Scientist: A phenylalanine, the only aromatic residue in the site, ends the chain of our target, the minor curlin subunit from Hephaestia.

The target is: MKRLCFFTGLALPVAAATATSASAQSVAIDQTGTANAATIAQDDPDKKLLASMMGDGNDLRVRQTGAAADLTALSDGAGNVLDAVQAGDPGGANIAIVSQSGVANTATVQQIAASGAANELTLLQDGNDNSASLSQHGAGNHLDVSQLGDTNDAAIAQTGYDLGLIINQSGGAAIAVTQTGF

The starting minibinder is: MKKLKFKSDFDKTVLIITDDPEKNFEEFYESLKKEEKIEEVIYEPDYEDKEYTFYITLKDGKYVKLIIKILESPNSVRIDIHIFDDKEDFLNS

Structure prediction before any mutation:
């Protein structure tokens, strides 16, 4: 039987978090401050979520289905938003680390795994009003995005196998990258 | 204070194809020269170091430095992009 675990902060969440199993599901959420909210859905097996939400009005939405998934989500500030989907073939895996520091940073992360090596994604937003829309479809892909300062905007899509991309933004830069390969 | 969003008008997709990425960068350069919002683009490829630098002057008074580097690992690319409001900072970056 698959169980969906839901956890929210100040809106009186009922998180049906089971006791952790090393091979099934793991959810750890630490919230400090006011009006932080986390909405989480996981299916069995091999789903791990570690979240730390500090400050005010930060919002985390996570869906982990199908493929193995490991998400670390760190938010420190106000009004930061992360919407993360980790999905795909049960024979694949998705790993993500997202750090949002500052005010009103937004991130949408989608990892759709094919069978094979894990997709890996790291996002750092450090400043205000940064926006990232990041997607990976395939296996063995690596994506590293850094947005430093304010109003940087990234729309990045990787489709394929063993692709690598490192993006460094500052000064309010806006970029869209589509990387496609075999 | 009134919130001012300073976003670059540069919104060009860079297609990176692992078979012939340098051809894609040349095509990107040609497309930039046709962009209405771009005043000037200077393209400095370094084929030996596999580093492809774009110096872009926008008509709105902003400057974009874009550096694309093909890393030693196959299928790996680094892209650095920074927007400057001041020409001196842009030239010294």

How do they meet?

Colleague: Every structure and binding outcome here is computed, with no experiment behind it. Binder residues 75 to 83 pair backbone to backbone with target G164 to S170, while binder V14 and I16 pair with target A176 and T178.

Scientist: Should I expect the binder replacements K5E/D9E to boost binding?

Colleague: Yes, a boost is likely, and this variant becomes the current lead. The binder shifts, and E5, in its first strand, grazes target T178, which K5 did not reach. Loop position 9 has no steady contact either way, so the contacts explain little.

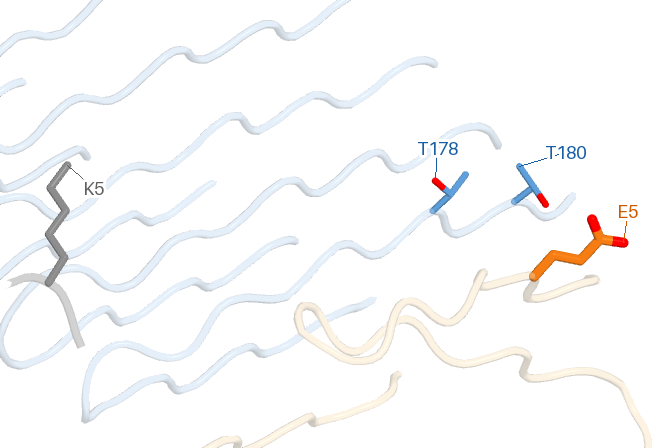
K5E near target T178 and T180, with the old binder overlaid on the new pose, the old side chain gray, the new orange and target residues blue. These views use one predicted model apiece and draw its polar contacts as dashes; the text follows the consensus of the predictions, so the two can differ.

Scientist: Is K12G/V77L worth pursuing for binding?

Colleague: No, it is predicted to bind far worse, with no reliable placement. Loop residue K12 had no steady contact, but V77, in the sixth strand, paired with target G164 and I166 and rested against L165. Leucine may be too bulky there, though glycine could also loosen the loop.

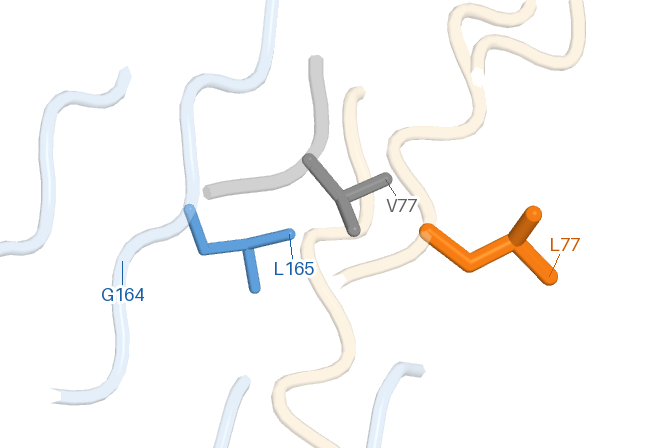
V77L overlaid on the earlier pose, beside target G164 and L165.

Scientist: Could E5K/V77M weaken the interaction?

Colleague: Yes, it likely does. The binder shifts, K5 loses the touch on target T178, and M77 keeps the backbone bonds but leaves L165. Either replacement could be responsible.

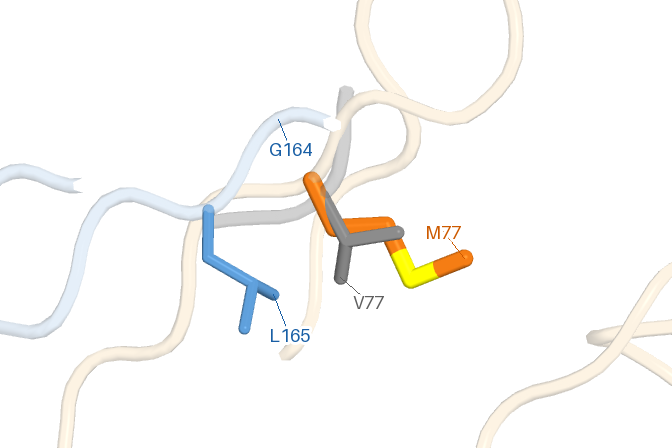
V77M beside target G164 and L165.

Scientist: Does R78I/D80S reduce predicted affinity?

Colleague: No, it seems to increase, making this the current lead. I78 lies against target I166 as arginine did, and S80 keeps the hydrogen bond to N168. Isoleucine favors strands and may better suit that hydrophobic neighbor. Binder F6 also gains contact with target I175.

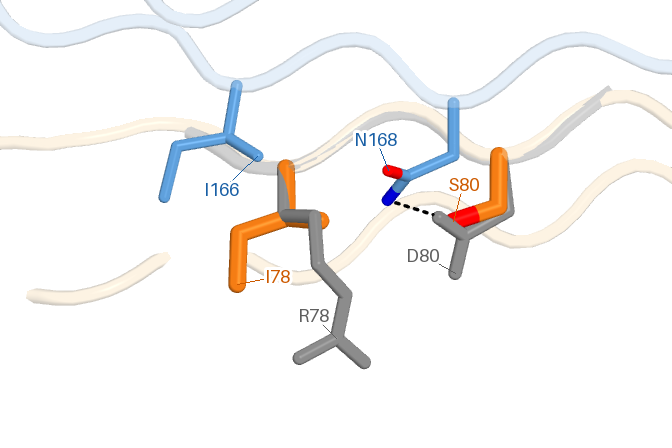
R78I and D80S with target I166 and N168.

Scientist: Should I expect a boost from K3Q/S80A?

Colleague: No, expect a decline. Alanine has no hydroxyl to bond with target N168, and Q3 loses the backbone pairing with T180. The binder shifts, with L15 taking over contacts from its L4 and E5.

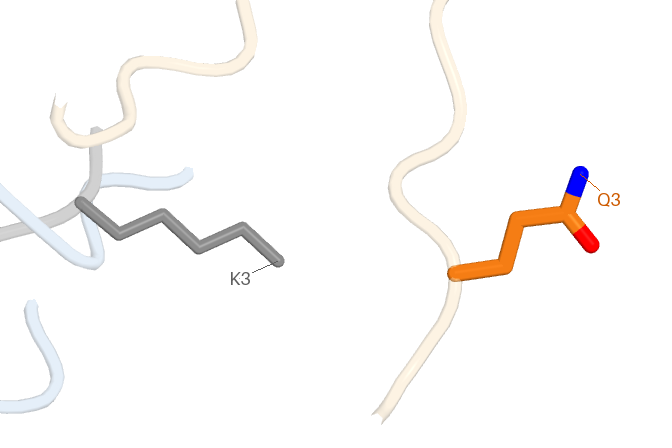
K3Q, with the old binder overlaid on the new pose and no target residue close enough to draw.

Scientist: Is L4T/E9M worth pursuing?

Colleague: No, modelled binding is far worse. L4 nestled against target V177 and Q179, whereas threonine only hydrogen-bonds to Q179. M9 keeps the backbone bond that E9 makes to A174 in the current lead, but loses the packing there. Lost nonpolar contact may be the cost.

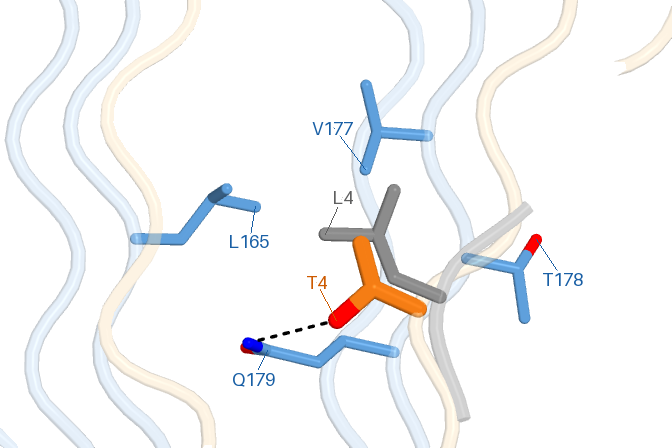
L4T with target L165, V177, T178 and Q179.

Scientist: Could E5D/I81V weaken the interaction?

Colleague: Yes, that is the prediction. D5 preserves the current lead's backbone pairing with target T178. I81 reached Q169, A173 and I175, but the shorter valine retains only A173, perhaps underfilling that space.

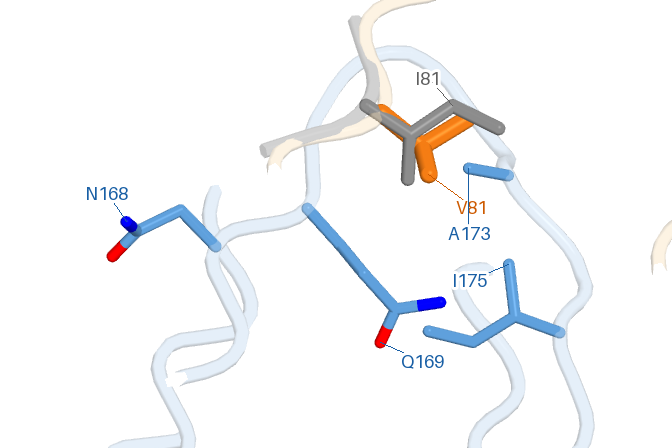
I81V with target N168, Q169, A173 and I175.

Scientist: Does L4Q/I81V reduce affinity?

Colleague: Yes, computed affinity falls sharply. Polar Q4 stays against target Q179 but gives up hydrophobic V177. V81 reaches I175 this time, though still not Q169, and binder E9 loses its bond to A174. The steeper fall than with E5D/I81V suggests that L4 matters.

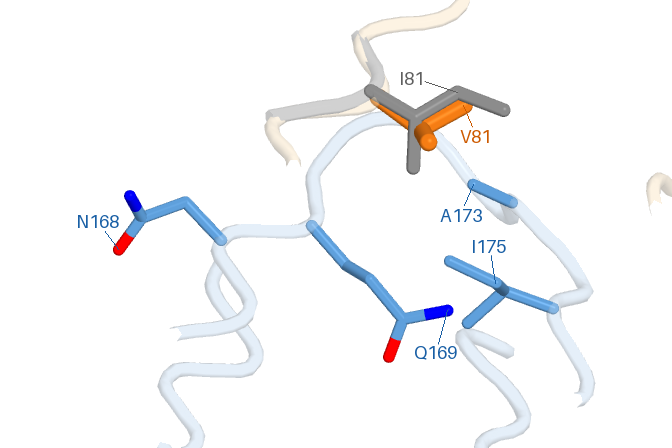
I81V among target N168, Q169, A173 and I175.

Scientist: Should I expect I81A/I83F to boost binding?

Colleague: No, expect a large decline. A81 keeps its backbone bonds but loses the packing with target Q169, A173 and I175. F83 adds G172 to isoleucine's contacts with G171 and A173, which apparently cannot compensate.

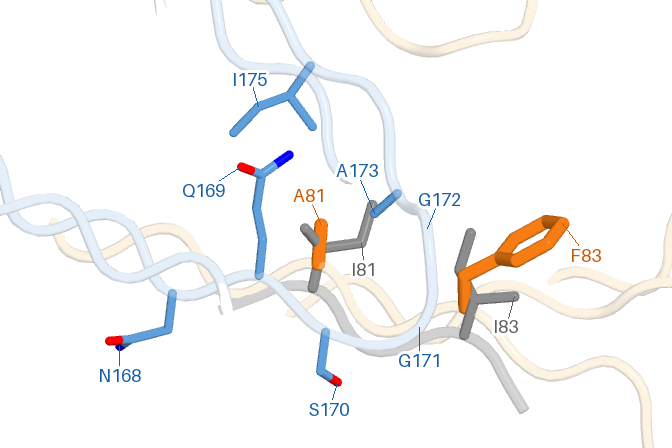
I81A and I83F with target N168 to A173 and I175.

Scientist: Is V77L/S80N worth pursuing?

Colleague: No, predicted binding is far worse, and the binder finds no dependable position. Neither V77's pairing with target G164 and I166 nor S80's bond to N168 can be counted on. Leucine recurring with this outcome casts suspicion on it.

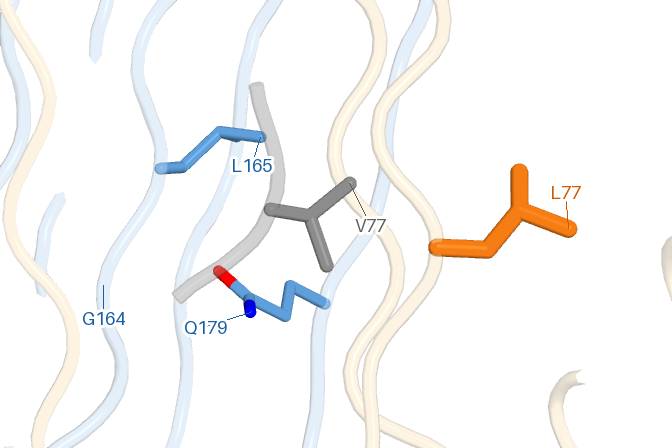
V77L overlaid on the earlier pose, near target G164, L165 and Q179.

Scientist: Could E5L/I81A weaken the interaction?

Colleague: Yes, it likely weakens it greatly. L5 still pairs with target T178, but A81 again loses its packing, and binder F6 moves from I175 to V177. Backbone bonds alone seem insufficient at 81.

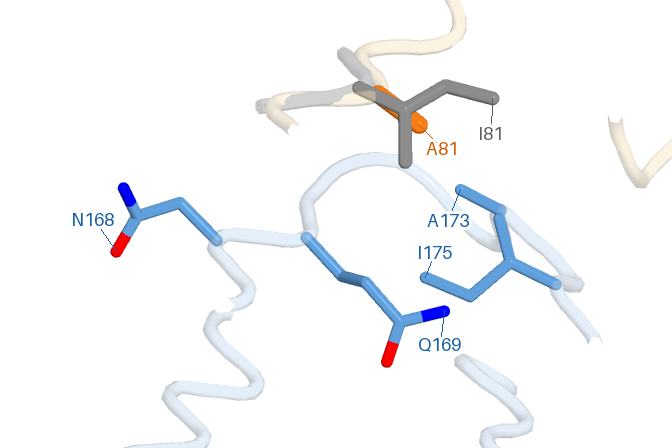
I81A with target N168, Q169, A173 and I175.

Scientist: Does K2P/I78M reduce predicted affinity?

Colleague: Yes, it seems to decrease. P2, in a loop, brushes target T180 and G181 as lysine did, plus L163. M78 still meets I166, while contact with I175 passes from binder I81 to I79. These small differences leave the cause unclear.

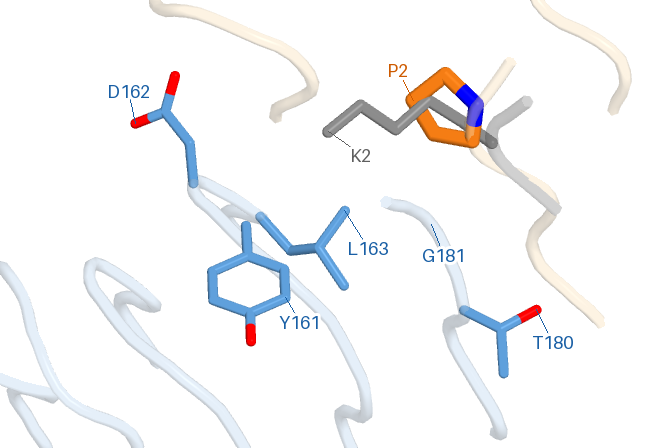
K2P near target Y161, D162, L163, T180 and G181.

Scientist: Should I expect better binding from I81K/I83Q?

Colleague: No, expect a steep decline. K81 and Q83 hydrogen-bond to the backbone of target A174 and G171 respectively, but 81 loses Q169 and I175, 83 loses A173, and binder E9 lets go of A174. Polar bonds appear a poor trade for hydrophobic packing here.

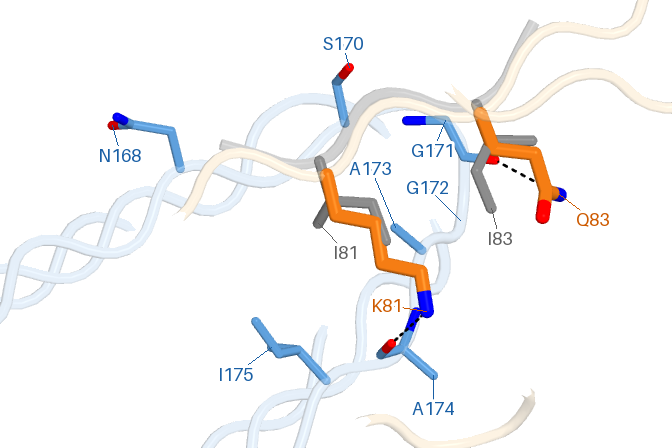
I81K and I83Q with target N168 and S170 to I175.

Scientist: Is K7Y/V77L worth pursuing?

Colleague: No, it is expected to bind far worse, with its placement uncertain. K7 paired with target A176, and V77 with G164 and I166. Tyrosine's effect can't be separated, but V77L now gives this result with three different partners.

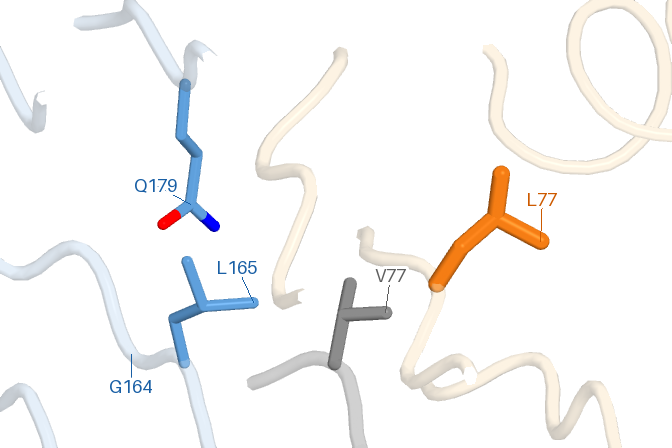
V77L laid over the earlier pose, with target G164, L165 and Q179.

Scientist: Could K2R/E9D weaken the interaction?

Colleague: Yes, it likely weakens it a great deal. R2 loses the light touch on target T180 and G181, and the shorter D9 loses both bond and packing at A174. Binder I79 trades V177 for I175, which I81 loses.

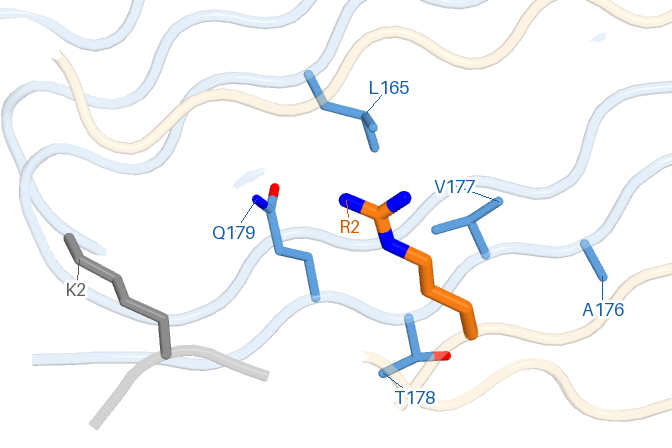
K2R near target L165 and A176 to Q179, with the old binder overlaid on the new pose.

Scientist: Does S80D/H82D reduce affinity?

Colleague: Yes, modelled affinity drops markedly. The aspartates still hydrogen-bond to target N168 and S170, but binder N75 loses its pairing with G164. Neighboring negative charges may unsettle the strand, and aspartate is a poor strand former.

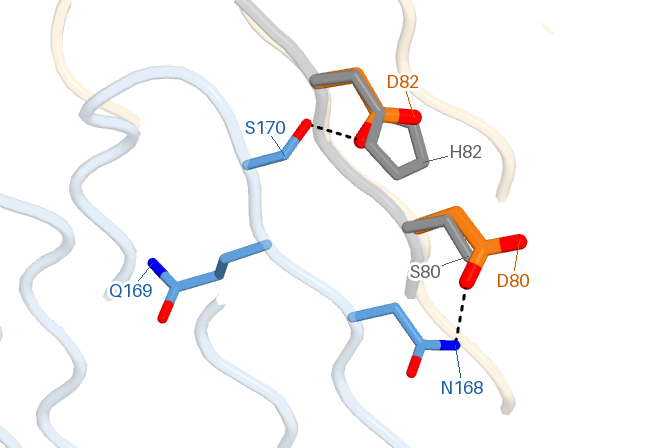
S80D and H82D with target N168, Q169 and S170.

Scientist: Should I expect D11L/K12N to boost binding?

Colleague: Yes, a boost is likely, so it becomes the current lead. Neither loop position steadily touches the target before or after, so direct contacts offer no explanation.

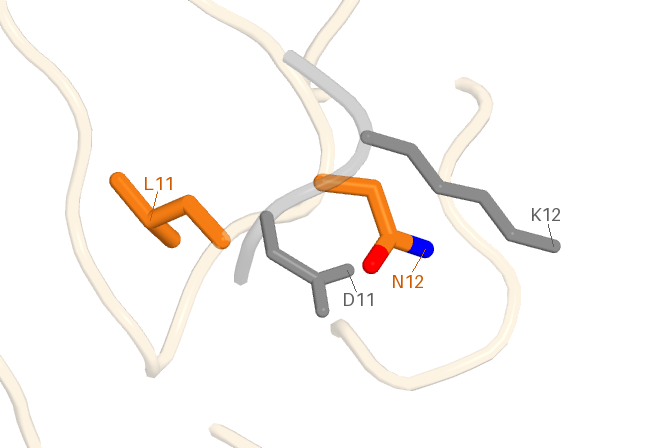
D11L and K12N, with the old binder overlaid on the new pose and no target residue near enough to draw.

Scientist: Which design is best overall?

Colleague: That one, carrying K5E/D9E/D11L/K12N/R78I/D80S. It is predicted to bind far better than the start, with a confidently modelled interface.

Its sequence is: MKKLEFKSEFLNTVLIITDDPEKNFEEFYESLKKEEKIEEVIYEPDYEDKEYTFYITLKDGKYVKLIIKILESPNSVIISIHIFDDKEDFLNS

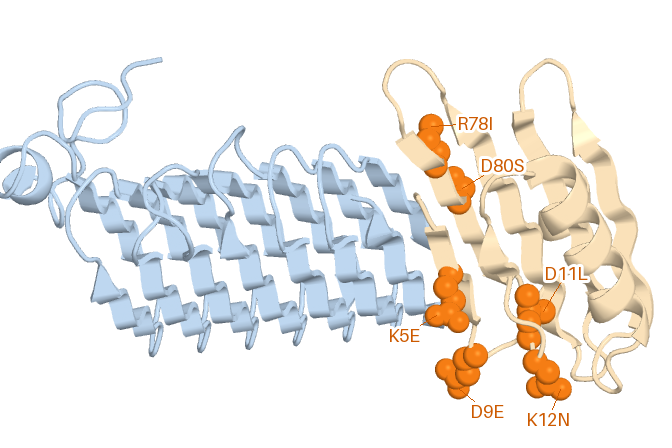
The whole final complex, target pale blue and binder pale orange, with side chains that differ from the start as orange spheres.

Scientist: So what does this target want?

Colleague: The predictions favor backbone pairing along both target strands, with binder residues 3 to 9 beside T180 to A174, and 75 to 83 beside G164 to S170. They favor hydrophobic side chains on the binder: L4 against V177, F6 against I175, I78 against I166, I79 against L165, I167 and V177, I81 against Q169, A173 and I175, and I83 against G171 and A173. Among polar residues, they favor E9 at A174, S80 bonding to N168 and H82 to S170.

Since replacements came in pairs, individual preferences are inferred. The predictions argue against enlarging V77, shrinking I81, making 4, 81 or 83 polar, and placing aspartates together at 80 and 82.